Supplementary Note: Sequential substitutions in a nanobody modeled against protein archease

The most distinctive feature of this site was a methionine on a β-strand crowded with lysines, a greasy spot within a strongly positive surface. The target was protein archease, in a sequence that may represent one domain of it, and the binder was a nanobody. All structures and all effects on binding described here were computed from models, and none has been tested by experiment.

Target sequence: MKFKFIEHTADVGVEAYGKNIEETFANVALGLFEIMSNTKKIKDTKMYKIKIKSENIESLLYDFLEKFLIIHDIENAVFTRVDVKKITEKDGFVLEAIAFGEEFNPKKHESRSGVKAVTYMNMSIKKENNKYRINVILDI

Starting nanobody sequence: QVQLVESGGGLVQPGGRLRLSCAASGFTFSVFFMQWYRQSPGTERELVAAITDDGDLTDYGDSVKGRFTISRDNAKTTVYLEMNSLKPEDTATYYCSANFDGVQYWGRGTQVTVSS

Predicted starting complex, target first:
Amino acid sequence: MKFKFIEHTADVGVEAYGKNIEETFANVALGLFEIMSNTKKIKDTKMYKIKIKSENIESLLYDFLEKFLIIHDIENAVFTRVDVKKITEKDGFVLEAIAFGEEFNPKKHESRSGVKAVTYMNMSIKKENNKYRINVILDI
Amino acid sequence: QVQLVESGGGLVQPGGRLRLSCAASGFTFSVFFMQWYRQSPGTERELVAAITDDGDLTDYGDSVKGRFTISRDNAKTTVYLEMNSLKPEDTATYYCSANFDGVQYWGRGTQVTVSS
């Protein structure tokens, strides 16, 4: 055998915590934002309205995180924070949030690896002792 | 021609109240998200309050939560900031901002001074 291909996986796991599901979703998203760039150097001069409807809580998390990847790709955006206002369960799930950031500027912002995709791999949304924990694996 | 014109600033005592207005023209106001920012000399501009295009969602900076209220009137193309329980730390130039689909507009600002 003269050579072989080896699998090279550029994955990162985010584990996030919160006192309610909305806070925990926001904290997962903050992990995503930090992978994309240093959130402390990102101003909150642009506002994004986020509304997601999904069939279950896992797909809601997936669609919520993917929304930021879509906005990043379309508007060259980086994000500093998000406030998840409510997650409502009625015939599926609806999430409403407001996010803040700005257009990426290489003179101001750190260029990091970025995120190619959100995955369902080992995705976990658990409630233990009135606290929430979310695990998600991101393909970078 | 796009314009955002802030008014209602001034000098007020600690614990006082003010109402800021931002009159908008030259763009389709009802599809824009609206914000108030503030900046003191030597500091970075910081978010005070934000409101979505139809007013269904609002957000506030931590230092003003519970004291300030943002609202909008799409028929009058105006956004408001009701400021209660004012503190010396609220002294700043207040700017109206509008954004939609990658477009951002800024007003020229109005001064709020909270002093004994």

Residues were numbered sequentially along each chain as shown, so the nanobody numbers do not follow an antibody scheme. The methionine was target Met47, on the strand running from Thr45 to Lys51. In the starting model it was touched by binder Phe33 and Gln35 from CDR1 and by binder Ala50 from CDR2. Next to it, target Lys49 formed salt bridges with binder Asp53, Asp54 and Asp56, all in CDR2. The rest of CDR2 reached two neighboring strands of the target, containing Arg81 to Lys85 and Glu96 to Phe100. CDR3 lay near target Lys46 and the helix residue Glu75. Each variant below was compared with the baseline, meaning the best design up to that point.

1. The first variant carried Asp101 to Glu in CDR3. Its computed binding was about the same as that of the starting design, which remained the baseline. Binder Asp101 had sat close to target Glu75, a pairing of like charges. Binder Glu101 made only slight contact with target Glu75 and Lys46. The substitution kept the negative charge and added a little length, which may be why so little changed.

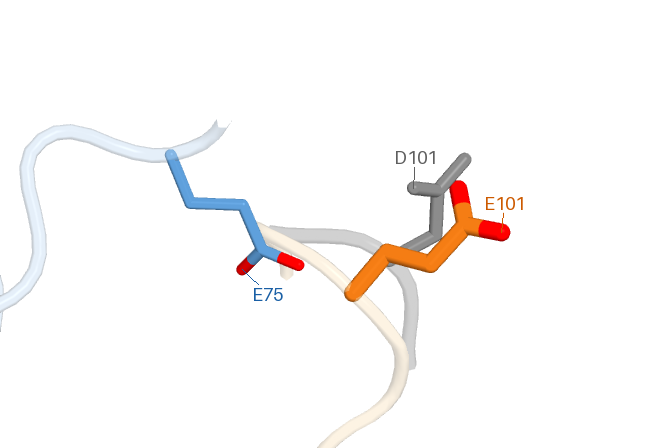
Close-up of Asp101 to Glu, with the old side chain in gray, the new one in orange and target Glu75 in blue. Throughout, dashed lines are the polar contacts of just the one model drawn; the text follows the consensus of the predictions, so the two can differ.

2. Thr58 to Val, in CDR2, ranked level with the baseline, which was retained. The backbone of binder residue 58 hydrogen-bonded to target Lys85 both before and after the substitution. Because that bond did not come from the side chain, exchanging a small polar group for a nonpolar one of similar size probably had little to disturb.

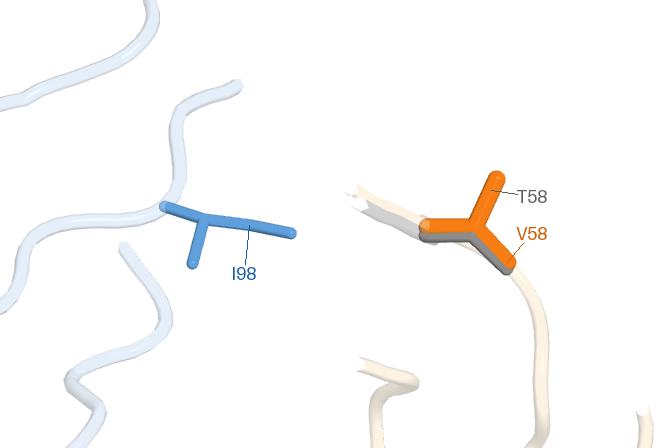
Close-up of Thr58 to Val, with target Ile98 drawn.

3. Leu57 to Met, in CDR2, outperformed the baseline in silico and became the new baseline. Binder Leu57 had rested against target Lys85, Glu96 and Ile98. Binder Met57 kept those contacts and added target Lys49 and Ala97, while neighboring binder Asp56 gained a salt bridge with target Lys51. Methionine is nonpolar like leucine but longer and more flexible, which plausibly let it cover more of this mixed surface.

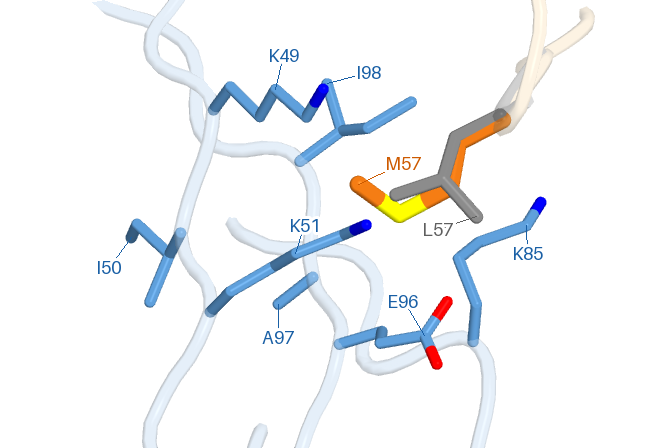
Close-up of Leu57 to Met, with target Lys49, Ile50, Lys51, Lys85, Glu96, Ala97 and Ile98 drawn.

4. Ala50 to Phe, in CDR2, was predicted to destabilize the complex severely, and the Met57 design stayed as the baseline. Binder Ala50 had been in contact with target Met47 and Phe100. With phenylalanine in its place, the model gave no reliable placement of the binder, so the new contacts could not be read. The likeliest reason is size: a large aromatic ring had to occupy a space that had held a single methyl group.

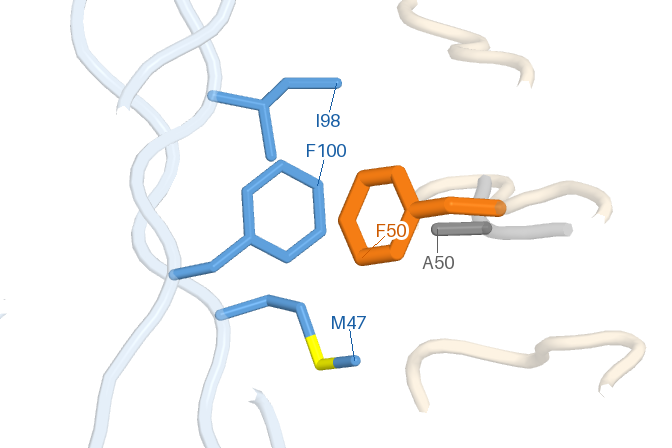
Close-up of Ala50 to Phe, with target Met47, Ile98 and Phe100 drawn.

5. Phe33 to Asp, in CDR1, was expected to reduce affinity, and the baseline was unchanged. Binder Phe33 had covered target Met47 and Lys49. Binder Asp33 still touched target Met47 and formed a salt bridge with target Lys49, but binder Asp54 and Asp56 both lost their own salt bridges with that lysine. The new charge thus seems to have replaced existing pairings rather than added to them, at the cost of an aromatic surface.

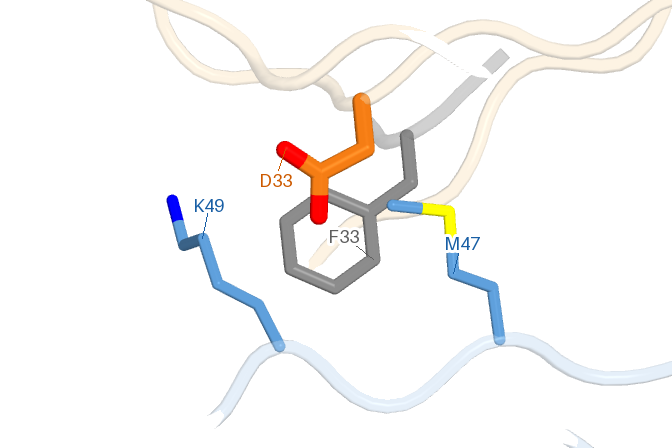
Close-up of Phe33 to Asp, with target Met47 and Lys49 drawn.

6. Thr58 to Tyr, in CDR2, left computed binding essentially where it was, and the baseline was kept. The backbone of binder residue 58 again held its hydrogen bond to target Lys85. The much larger aromatic side chain brought no additional recorded contact, which suggests that this position had room for bulk but offered it little to grip.

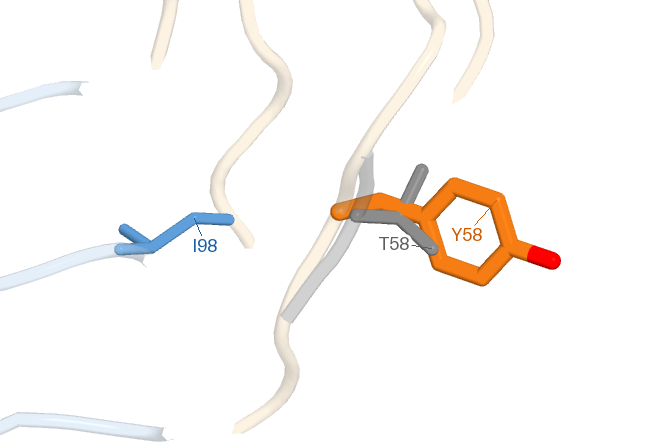
Close-up of Thr58 to Tyr, with target Ile98 drawn.

7. Ala50 to Ser, in CDR2, ranked far lower than the baseline and was not carried forward. Binder Ser50 stayed in contact with target Met47 but lost target Phe100. Changes spread beyond the site: the binder Tyr37 side chain lost its hydrogen bond to the backbone of target Asp44, the binder Gly102 backbone lost its bond to target Lys46, and the binder Asn99 side chain moved its bond from the backbone of target Met47 to that of Thr45. Serine is nearly as small as alanine, so its polarity beside two nonpolar target residues is the more likely problem.

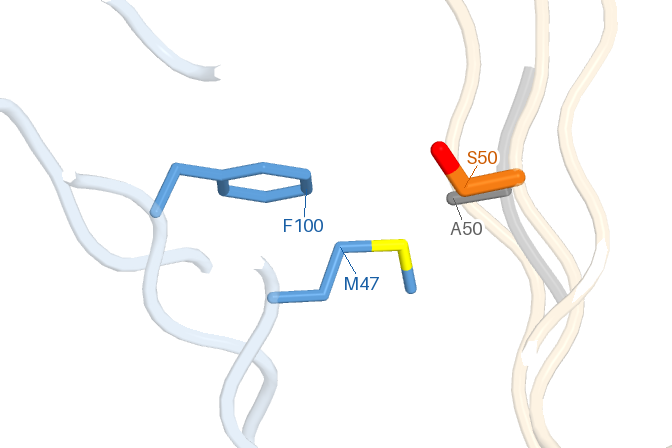
Close-up of Ala50 to Ser, with target Met47 and Phe100 drawn.

8. This variant combined Thr52 to Glu in CDR2 with Gly102 to Leu in CDR3. The pair was predicted to weaken binding greatly, and the baseline stood. Binder Thr52 had touched target Lys49 and Ile98, while the backbone of binder Gly102 had hydrogen-bonded to target Lys46. The model could not place the altered binder with confidence. Both substitutions introduced a larger side chain, but this variant alone cannot show which one did the damage.

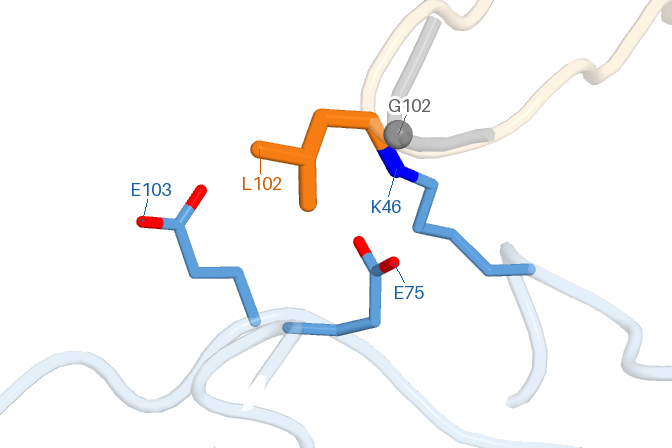
Close-up of Gly102 to Leu, with target Lys46, Glu75 and Glu103 drawn.

9. Thr52 to Tyr, in CDR2, underperformed the baseline in silico by a wide margin, so the baseline did not change. The starting contacts were those of binder Thr52 with target Lys49 and Ile98, and no dependable arrangement emerged to replace them. Tyrosine is far bulkier than threonine, and limited space between these target residues is a reasonable inference.

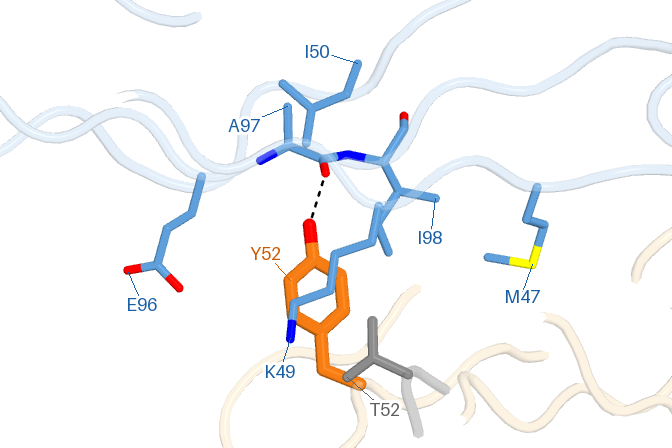
Close-up of Thr52 to Tyr, with target Met47, Lys49, Ile50, Glu96, Ala97 and Ile98 drawn.

10. Gln35 to Glu, in CDR1, brought a large drop in computed binding, and the baseline was retained. Binder Gln35 had lain against target Met47. The two side chains are almost equal in size, but glutamate carries a negative charge, and the model no longer settled on a trustworthy pose. A charge placed next to a nonpolar methionine probably paid a penalty that neutral glutamine avoided.

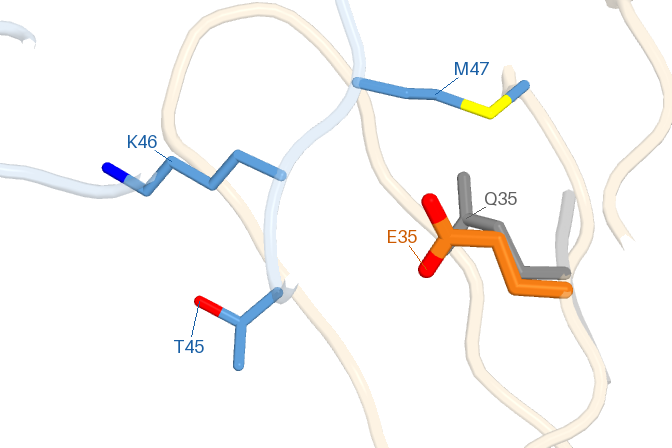
Close-up of Gln35 to Glu, with target Thr45, Lys46 and Met47 drawn.

11. Thr52 to Leu, in CDR2, was also expected to reduce affinity strongly, leaving the baseline in place. Binder Thr52 had bordered target Lys49 and Ile98, and the leucine variant yielded no pose firm enough to interpret. Leucine is nonpolar and uncharged, unlike glutamate, and lacks the ring of tyrosine. What all three replacements share is greater size than threonine, which favors a space limit as the explanation.

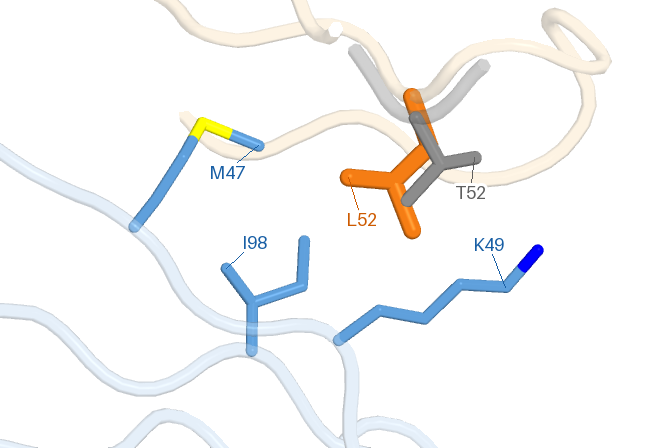
Close-up of Thr52 to Leu, with target Met47, Lys49 and Ile98 drawn.

12. Two neighboring CDR3 substitutions were made together here, Asp101 to Glu and Gly102 to His. The pair was predicted to stabilize the complex, and the variant became the new baseline. Binder Asp101 had only faced the like charge of target Glu75, whereas the backbone of binder Glu101 now hydrogen-bonded to target Lys46. The backbone of binder residue 102 kept its own bond to the same lysine. Asp101 to Glu had made no difference alone in the starting design, but Gly102 to His was never tried by itself, so the gain belongs to the pair.

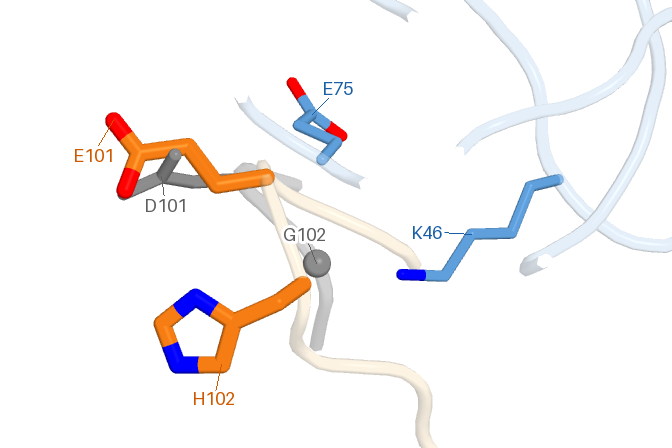
Close-up of Gly102 to His and Asp101 to Glu, with target Lys46 and Glu75 drawn.

13. Asp59 to Ser, in CDR2, ranked about equal to the baseline, which was kept. Binder Asp59 had formed salt bridges with target Arg81 and Lys85 while sitting near the like charge of target Asp83. Binder Ser59 gave up both salt bridges but hydrogen-bonded to target Asp83, and contact with target Phe100 survived. Binder Thr52 lost a contact with target Met47. Losing the attraction and the repulsion together may have roughly balanced out.

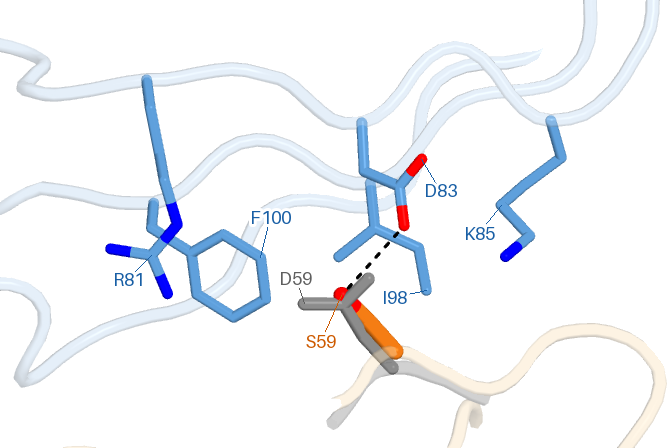
Close-up of Asp59 to Ser, with target Arg81, Asp83, Lys85, Ile98 and Phe100 drawn.

14. Thr58 to Met, in CDR2, produced no meaningful change in computed binding, and the baseline carried on. The backbone bond from binder residue 58 to target Lys85 persisted once more. Elsewhere, the side chain of binder Tyr37 lost its hydrogen bond to the backbone of target Thr45, without a visible cost in the ranking. A long nonpolar side chain was apparently tolerated here.

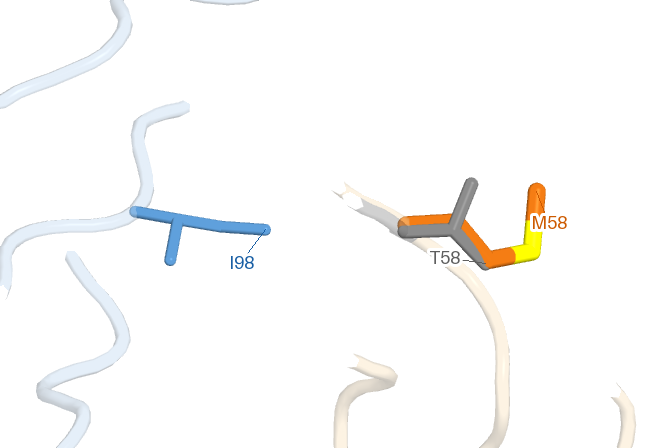
Close-up of Thr58 to Met, with target Ile98 drawn.

15. Thr58 to Pro, in CDR2, was predicted to destabilize the complex, and the baseline was not replaced. Even so, the backbone of binder Pro58 still hydrogen-bonded to target Lys85, as that of threonine had. The recorded contacts therefore do not account for the loss.

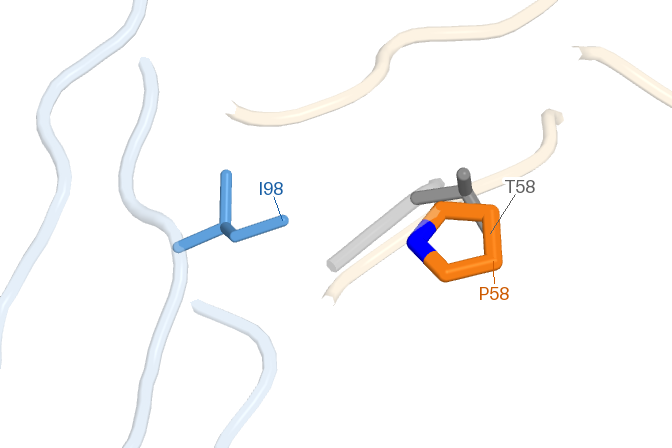
Close-up of Thr58 to Pro, with target Ile98 drawn.

16. Val103 to Ser, in CDR3, was expected to enhance affinity and was taken forward as the new baseline. Neither binder Val103 nor binder Ser103 had more than marginal contact with target Lys46, and the binder Tyr37 side chain lost its hydrogen bond to the backbone of target Thr45. Nothing in these contacts explains the improvement.

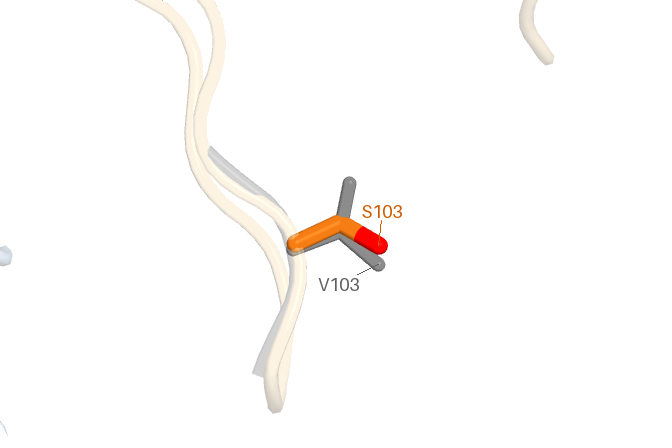
Close-up of Val103 to Ser, with no target residue near enough to be drawn.

17. Asp59 to Ser was tried again, now alongside Ser103, and once more computed binding neither rose nor fell appreciably. The baseline was retained. As before, salt bridges from binder Asp59 to target Arg81 and Lys85 gave way to a hydrogen bond between binder Ser59 and target Asp83, with target Phe100 still in contact. Binder Thr52 and Asn99 each lost contact with target Met47. The repeat supports the view that gains and losses at this position nearly cancel.

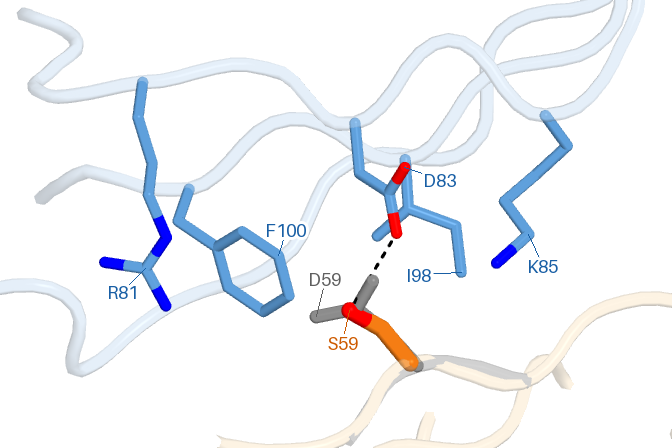
Close-up of Asp59 to Ser in the later background, with target Arg81, Asp83, Lys85, Ile98 and Phe100 drawn.

18. This variant joined Phe33 to Val in CDR1 with Glu101 to Asp in CDR3. It ranked far lower than the baseline, which was left unchanged. Binder Phe33 had covered target Met47 and Lys49, and the backbone of binder Glu101 had bonded to target Lys46. No credible pose was obtained for the double variant. Valine offers much less surface than phenylalanine, which may have contributed, but the two effects were not separated.

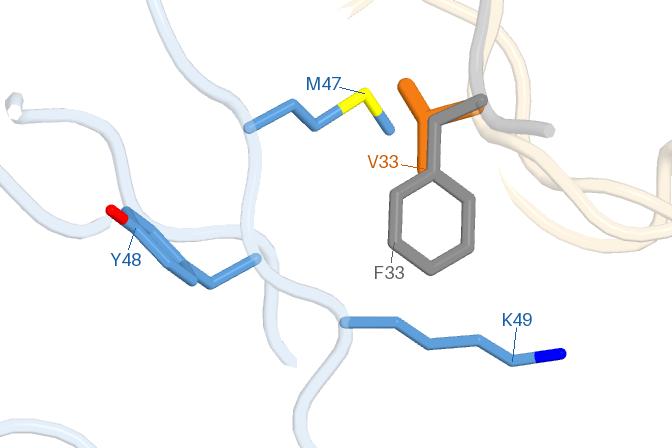
Close-up of Phe33 to Val, with the variant laid onto the earlier design's pose and target Met47, Tyr48 and Lys49 drawn.

The best design overall was therefore the one carrying Leu57 to Met, Asp101 to Glu, Gly102 to His and Val103 to Ser. It ranked far higher than the starting nanobody, and its interface was modeled with confidence. In that model, binder His102 also lay against target Glu75.

Final nanobody sequence: QVQLVESGGGLVQPGGRLRLSCAASGFTFSVFFMQWYRQSPGTERELVAAITDDGDMTDYGDSVKGRFTISRDNAKTTVYLEMNSLKPEDTATYYCSANFEHSQYWGRGTQVTVSS

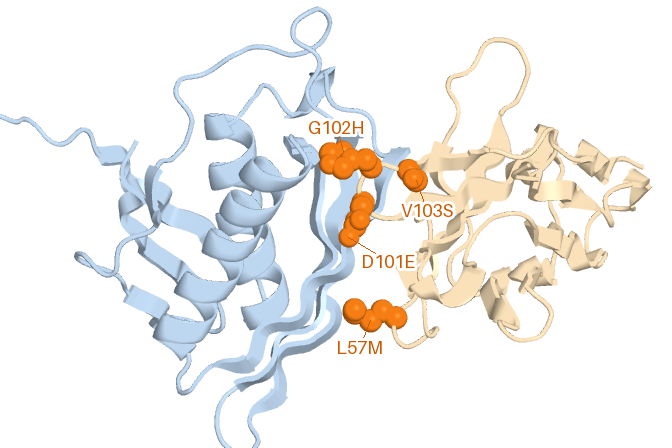
The whole final complex, with the target in pale blue, the binder in pale orange and the side chains that differ from the start shown as orange spheres.

Taken together, the predictions favor a binder that keeps small or neutral side chains around target Met47 and places negative charge beside the lysines. Binder position 50, between target Met47 and Phe100, favored a side chain both small and nonpolar: phenylalanine and serine each failed badly. Position 52, near target Lys49 and Ile98, favored compact threonine. Tyrosine and leucine failed there alone, and glutamate failed in a pair. Position 35 favored neutral glutamine over glutamate. Position 33 favored a broad aromatic side chain; aspartate was worse, while the evidence against valine is clouded by its partner substitution.

At position 57, a long, flexible nonpolar side chain was predicted to be better than leucine. Position 58 accepted valine, tyrosine and methionine but not proline, so its side chain appears largely free to vary. Position 59 did equally well with aspartate or serine, which means its salt bridges were not essential in the models. In CDR3, glutamate and histidine at positions 101 and 102 were favored as a pair, and serine at 103 was favored for reasons the contacts do not reveal.

Binder Asp53, Asp54 and Asp56 met target Lys49 throughout the final model, and binder Glu44 met target Lys43. These residues were never varied, so their importance is inferred from contacts alone. The main things to avoid, on these predictions, are bulk at positions 50 and 52, polarity at 50, charge at 35, and new acids that merely compete for a lysine already engaged.